# A helical minibinder against an Acinetobacter TetR-like protein

The starting design was an 82-residue minibinder that rested its first and third helices against the target, a TetR-like C-terminal domain-containing protein from Acinetobacter. All structures and outcomes described here came from model predictions, and none was measured in an experiment.

Target sequence: MVRLTMQIDQALTQAASLSPLEQYRALGQAFLIWAFENPHHFQVISTRTVIDFEGSGLRVSNDKIRRQMRQLLNDAVSSGELVGISAEDALLSTRALAYGLARMNIDGQLQSWDVESGNYLGLAQRLINEQIDRLKR

Starting design: MSLPEKMLNFLNIQLKVVKQYVDTDPDAKKYQKRLKKKKKKVKKFLKEHPGNDGNYSDDDKAFLKDIRKFLNEAFEFLLKFI

The site on the target ran from a helical stretch holding H40, H41, Q43, V44 and I45, through a loop holding T47, V50, I51 and D52, to S56, G57 and L58. Binder helix 1 laid M7, F10, I13, K16, V17 and Y21 along the helical stretch and the first part of the loop. Binder helix 3 followed the rest of the site with R68, N72, F75, E76 and L79. At the binder's tip, I82 lay against the target's M1, W34, H41, V44 and I45 and made a backbone hydrogen bond with its L4.

Each variant carried one mutation in the binder and was compared with the parent, meaning the best design up to that point.

## Helix 1 opposite the target's V44

Once F10Y was introduced, the predicted interaction with the target strengthened. In helix 1, F10 had packed against the target's V44, T47, V50 and I51. Tyrosine kept all of that packing and added a hydrogen bond to the backbone of V44. The ring still suited a largely nonpolar patch, and the new hydroxyl found a polar partner there, which probably accounted for the gain. This variant became the parent.

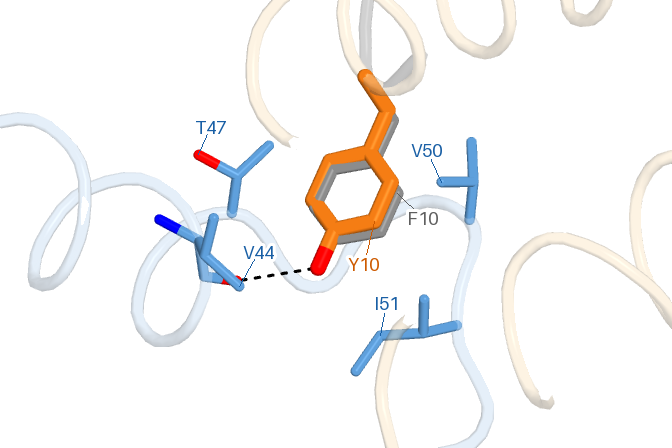
F10Y beside the target's V44, T47, V50 and I51, with the old side chain in gray, the new one in orange and target residues in blue. Here and below, any dashes link polar atoms that lie close in one sampled model; a bond that most other predictions lack is treated as absent in the text.

Q14E gave a binder that was likely on par with the parent. The glutamine, one turn further along helix 1, only grazed the target's V44, and glutamate did the same. The two side chains are similar in shape, and the added negative charge apparently mattered little with so marginal a contact. Q14 was retained.

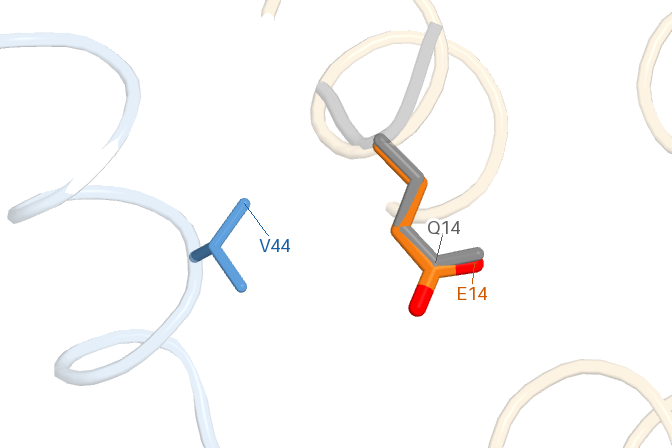
Q14E in the binder, shown with the target's V44.

## The contact faces of helices 3 and 1

The binder with F75A was predicted to outbind the parent. F75, in helix 3, had reached the target's V44, I45, I51, S56 and L58, whereas alanine touched only L58. The surrounding contacts shifted too. The binder's K6 now packed on the target's V50, its R68 on I51 and its E76 on G57. In exchange, R68 lost its hydrogen bond to the V50 backbone, L79 lost its backbone hydrogen bond with the target's M1, and I82 left M1.

One reading is that the phenyl ring had been too bulky for this spot, and that removing it let the helices settle more comfortably. A side chain can touch many residues without being the best fit. F75A joined F10Y in the parent.

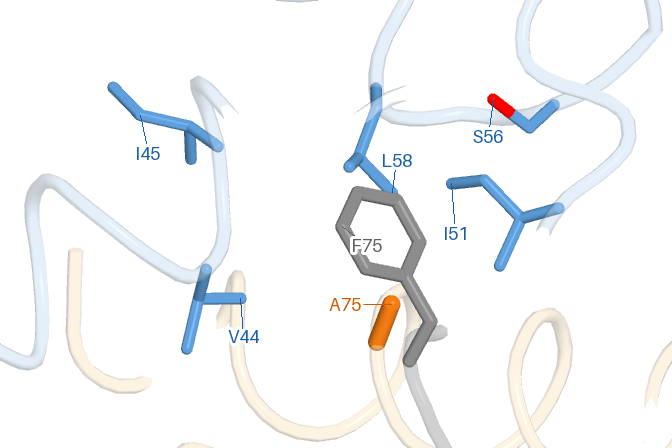
F75A in the binder, shown with the target's V44, I45, I51, S56 and L58.

Following K16A, computed binding was essentially unaltered. The lysine in helix 1 had packed against the target's H40, and alanine still did. This suggested that the part of the side chain nearest the helix was enough for the contact, with little help from the charged tip. The parent kept K16.

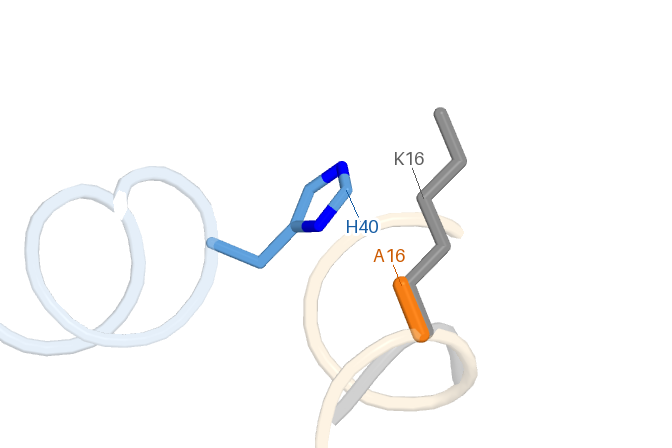
K16A in the binder, shown with the target's H40.

## Helix 2 and the binder's C-terminal end

When L46I was made, predicted binding stayed about where it was. Position 46 lay in helix 2, and neither leucine nor isoleucine made a lasting contact with the target. The binder's K6 lost its packing on the target's V50, with no evident cost. An exchange of similar hydrophobic residues away from the interface appeared to be tolerated, and it was not carried forward.

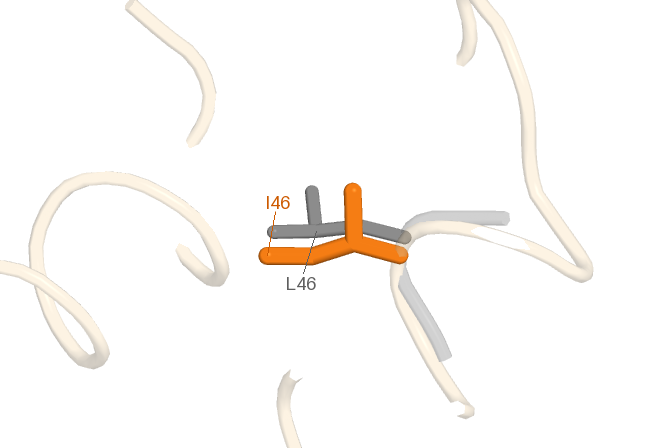
L46I in the binder, with no target residue near enough to be drawn.

Once F81I was introduced, the modelled interaction weakened sharply. F81, at the end of helix 3, had only brushed the target's R3 and H41, and isoleucine had no stable contact at all. That small change hardly explained so large a drop, but other binder residues were affected: A75 came away from the target's L58, L79 from G57 and I82 from I45. The aromatic ring may have supported the end of the helix and held these neighbors in position. F81 stayed.

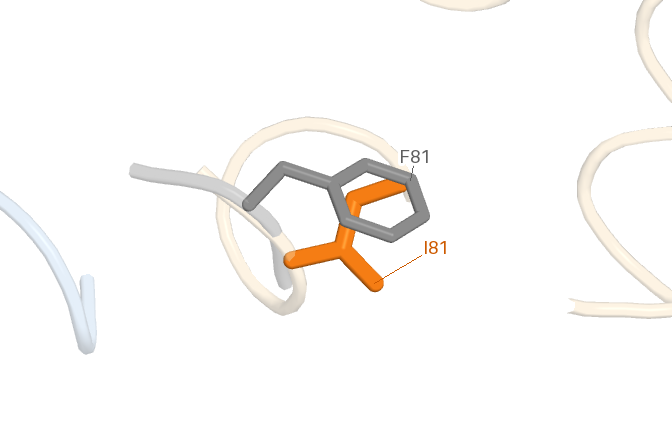
F81I in the binder, with no target residue close enough to appear.

## Facing the target's loop

N72D made what was likely a much poorer binder than the parent. In helix 3, N72 had packed on the target's I51 and D52 and hydrogen-bonded to the D52 backbone. Aspartate preserved those contacts but placed a negative charge close to that of D52, and the binder's E76 lost its packing on the target's S56. Since asparagine and aspartate have nearly the same shape, repulsion between like charges was the most plausible cause. The mutation was dropped.

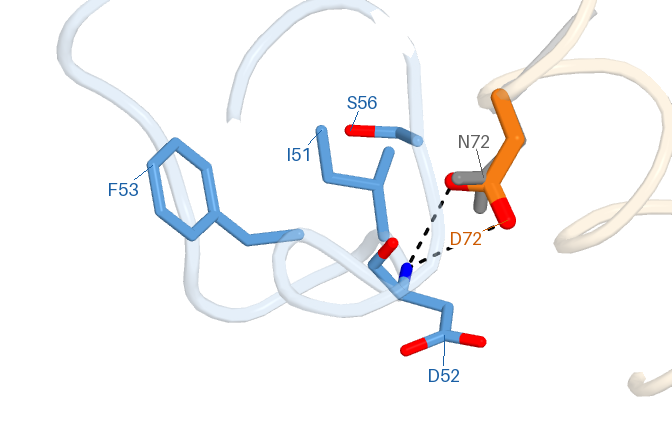
N72D in the binder, shown with the target's I51, D52, F53 and S56.

The binder with Y10F was predicted to underperform the parent. This mutation restored the original residue, now alongside A75. Phenylalanine still packed on the target's V44, T47, V50 and I51, but the hydrogen bond to the V44 backbone disappeared. Elsewhere, the binder's I13 left the target's V44 and L79 left G57, while E76 gained contact with L58. Tyrosine had thus been favored with either residue at position 75, strengthening the inference that its hydroxyl mattered. Y10 was kept.

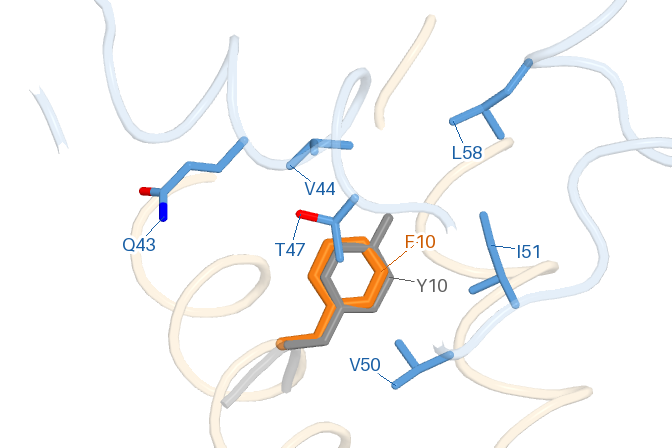
Y10F in the binder, shown with the target's Q43, V44, T47, V50, I51 and L58.

## The binder's connecting loop

Following P50E, predicted binding was much the same as before. The binder's P50 sat in the loop after helix 2, with no persistent target contact, and glutamate made none either. Replacing proline frees the backbone, and glutamate adds a charge, but neither change seemed to matter this far from the interface. The parent remained as it was.

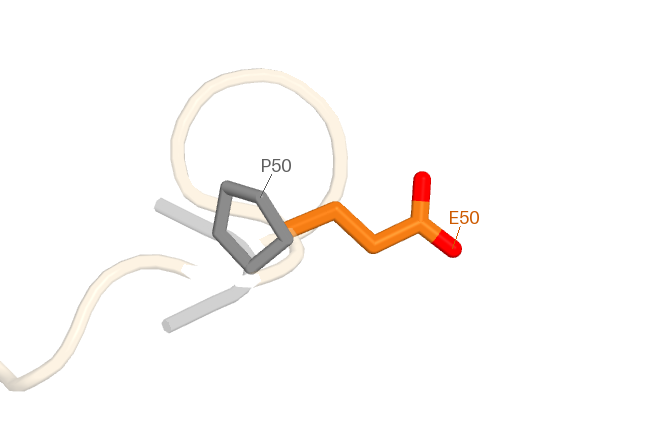
P50E in the binder, with no target residue within drawing range.

## Helix 3 along the target's V50 to D52

When L71E was made, computed binding fell steeply. L71, in helix 3, had packed on the target's V50. Glutamate still reached that valine, but the binder's K6 and M7 both lost contact with it, and R68 came away from the target's I51. A carboxylate is costly to shield from water and gains little from a nonpolar neighbor, so it probably disturbed the hydrophobic cluster where both binder helices met V50. L71 was retained.

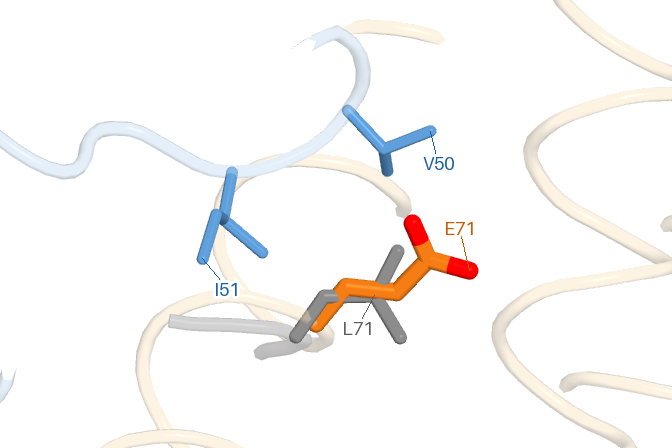
L71E in the binder, shown with the target's V50 and I51.

Once N72F was introduced, the predicted interaction weakened. Phenylalanine packed on the target's I51 and D52 as asparagine had, but its side chain could not hydrogen-bond to the D52 backbone. The binder's R68 regained a hydrogen bond to the target's V50 backbone while losing its packing on I51, and K6 and M7 left V50. The missing bond at position 72, the greater bulk, or both could have been responsible. The parent kept its asparagine.

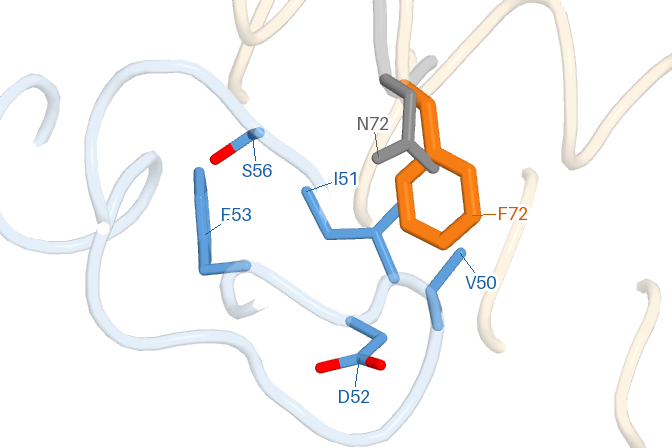
N72F in the binder, shown with the target's V50, I51, D52, F53 and S56.

R68H yielded a binder that was likely poorer than the parent. The long arginine side chain in helix 3 had lain against the target's V50 and I51. Histidine gave up that packing and formed a hydrogen bond to the V50 backbone. The binder's K6 and M7 also lost the target's V50, and I13 lost V44. The new bond apparently could not make up for the reduced coverage of this nonpolar surface, and R68 stayed.

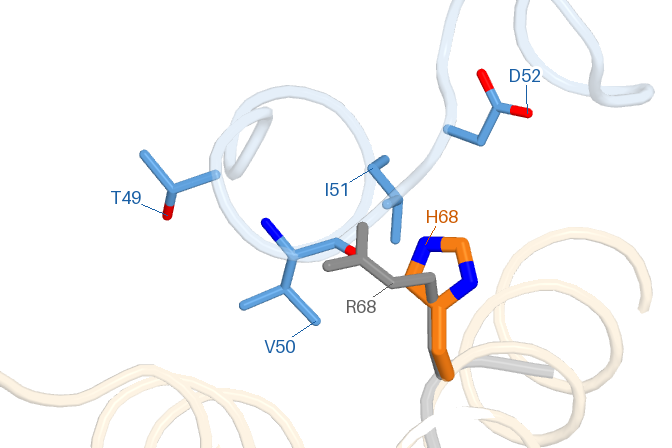
R68H in the binder, shown with the target's T49, V50, I51 and D52.

The binder with N72T was predicted to outbind the parent. Threonine kept the hydrogen bond to the target's D52 backbone and the packing on D52, though it no longer touched I51. The binder's E76 gained contact with the target's L58, while K6 left V50 and I13 left V44.

Taken with the aspartate and phenylalanine variants, this suggested that position 72 suited a compact, uncharged side chain able to form a hydrogen bond. Asparagine also fits that description, and the contacts did not clearly explain threonine's advantage over it. N72T was carried forward with F10Y and F75A.

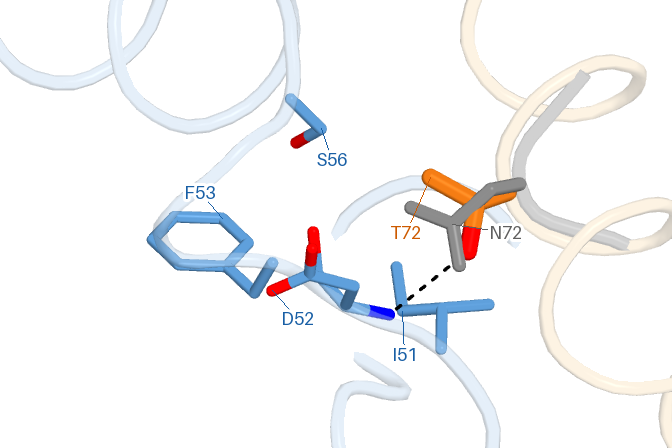
N72T in the binder, shown with the target's I51, D52, F53 and S56.

## Across the site, from the target's H40 to L58

Following K16A, this time in the parent containing T72, modelled binding was about the same. Alanine again preserved the packing that lysine had made on the target's H40. The agreement between the two backgrounds supported the view that this contact needed neither length nor positive charge. K16 was left in place.

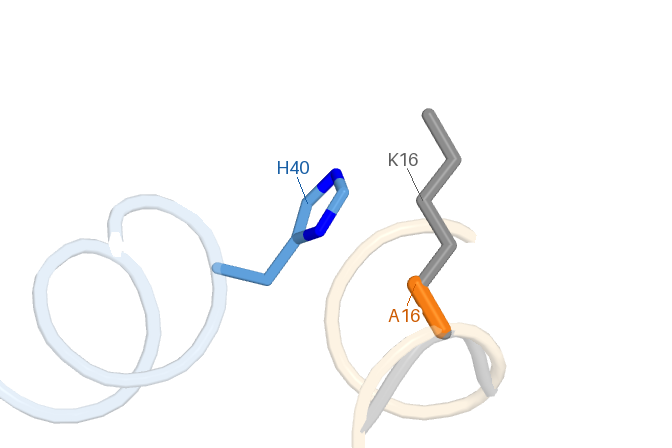
K16A in the binder, drawn beside the target's H40.

When R68F was made, predicted binding held roughly level. In this parent, arginine packed on the target's V50 and I51 and hydrogen-bonded to the I51 backbone. Phenylalanine lost the bond but kept the packing and extended it to D52. Histidine, in the previous parent, had made a hydrogen bond without the packing and had fared worse. Covering V50 and I51 therefore seemed more important here than charge or hydrogen bonding. With no clear gain, R68 was retained.

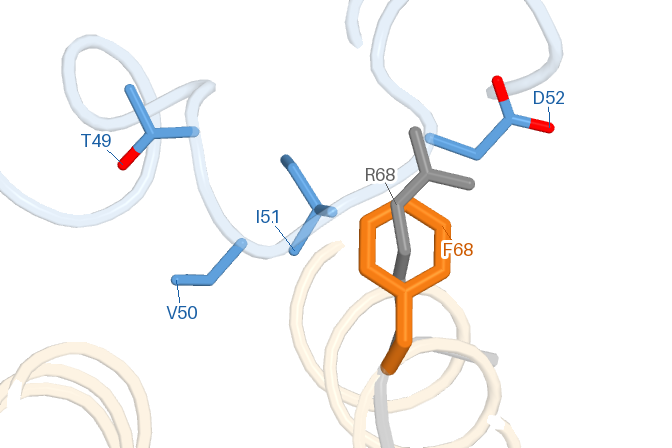
R68F in the binder, shown with the target's T49, V50, I51 and D52.

Once A75V was introduced, the computed interaction weakened. Alanine had touched only the target's L58, and valine reached I51 as well. The binder's I13 recovered its contact with the target's V44, but E76 lost L58. As with phenylalanine, a larger side chain at position 75 touched more of the target and did less well, which pointed to limited room. Valine's branching close to the backbone also suits a helix less well than alanine does. A75 stayed.

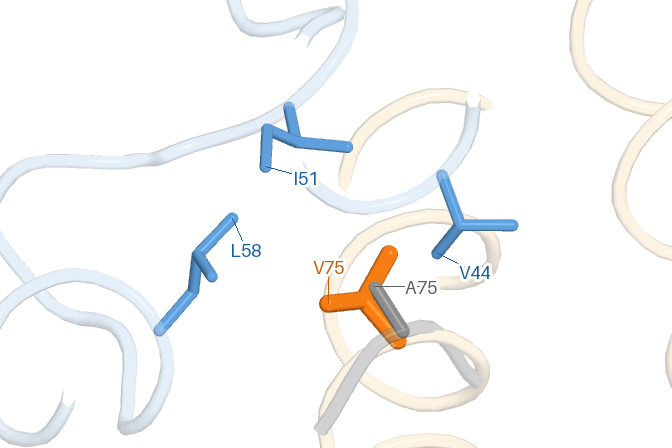
A75V in the binder, shown with the target's V44, I51 and L58.

## The resulting design and what the target favors

The best design overall combined F10Y, F75A and N72T. It was predicted to bind far better than the starting design, and its interface was modelled with confidence.

Final design: MSLPEKMLNYLNIQLKVVKQYVDTDPDAKKYQKRLKKKKKKVKKFLKEHPGNDGNYSDDDKAFLKDIRKFLTEAAEFLLKFI

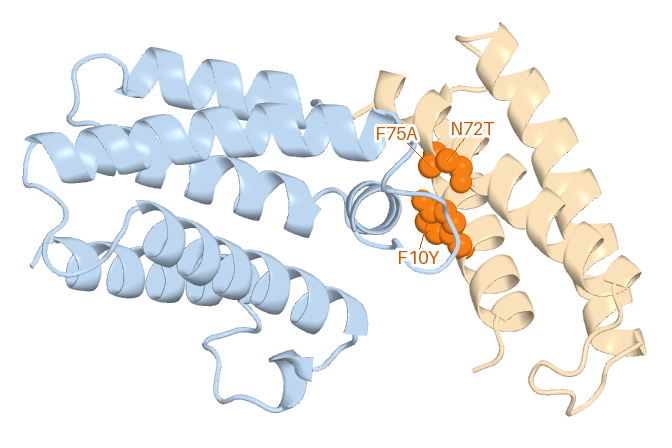
The whole final complex, with the target in pale blue, the binder in pale orange and the side chains that differ from the start as orange spheres.

On helix 1, the predictions favored tyrosine at binder position 10, with its ring on the target's V44, T47, V50 and I51 and a hydrogen bond to the V44 backbone. On helix 3, they favored a side chain at 68 able to cover the target's V50 and I51, whether arginine or phenylalanine, and nonpolar leucine at 71 against V50. Threonine was the preferred residue at 72, bonding to the target's D52 backbone, and small alanine at 75, beside its L58. Phenylalanine was favored at 81 despite making little direct contact.

Other binder residues completed the modelled interface, although their preferences were not tested. M7 lay on the target's V50, and I13, V17 and Y21 lined the region of H40, H41 and Q43. E76, L78 and L79 together covered the target's V44 and its S56 to L58. K80 and I82 made backbone hydrogen bonds near the target's N-terminus, with I82 also packing on W34, H41, V44 and I45. Binder positions 14, 16, 46 and 50 were indifferent to the mutations tried.

The predictions weighed most heavily against negative charge at binder position 71 or 72, beside the target's V50 and D52 respectively, and against replacing the ring at 81 with isoleucine. They also disfavored losing the hydroxyl at 10, histidine at 68, phenylalanine at 72, and either of the side chains larger than alanine tried at 75.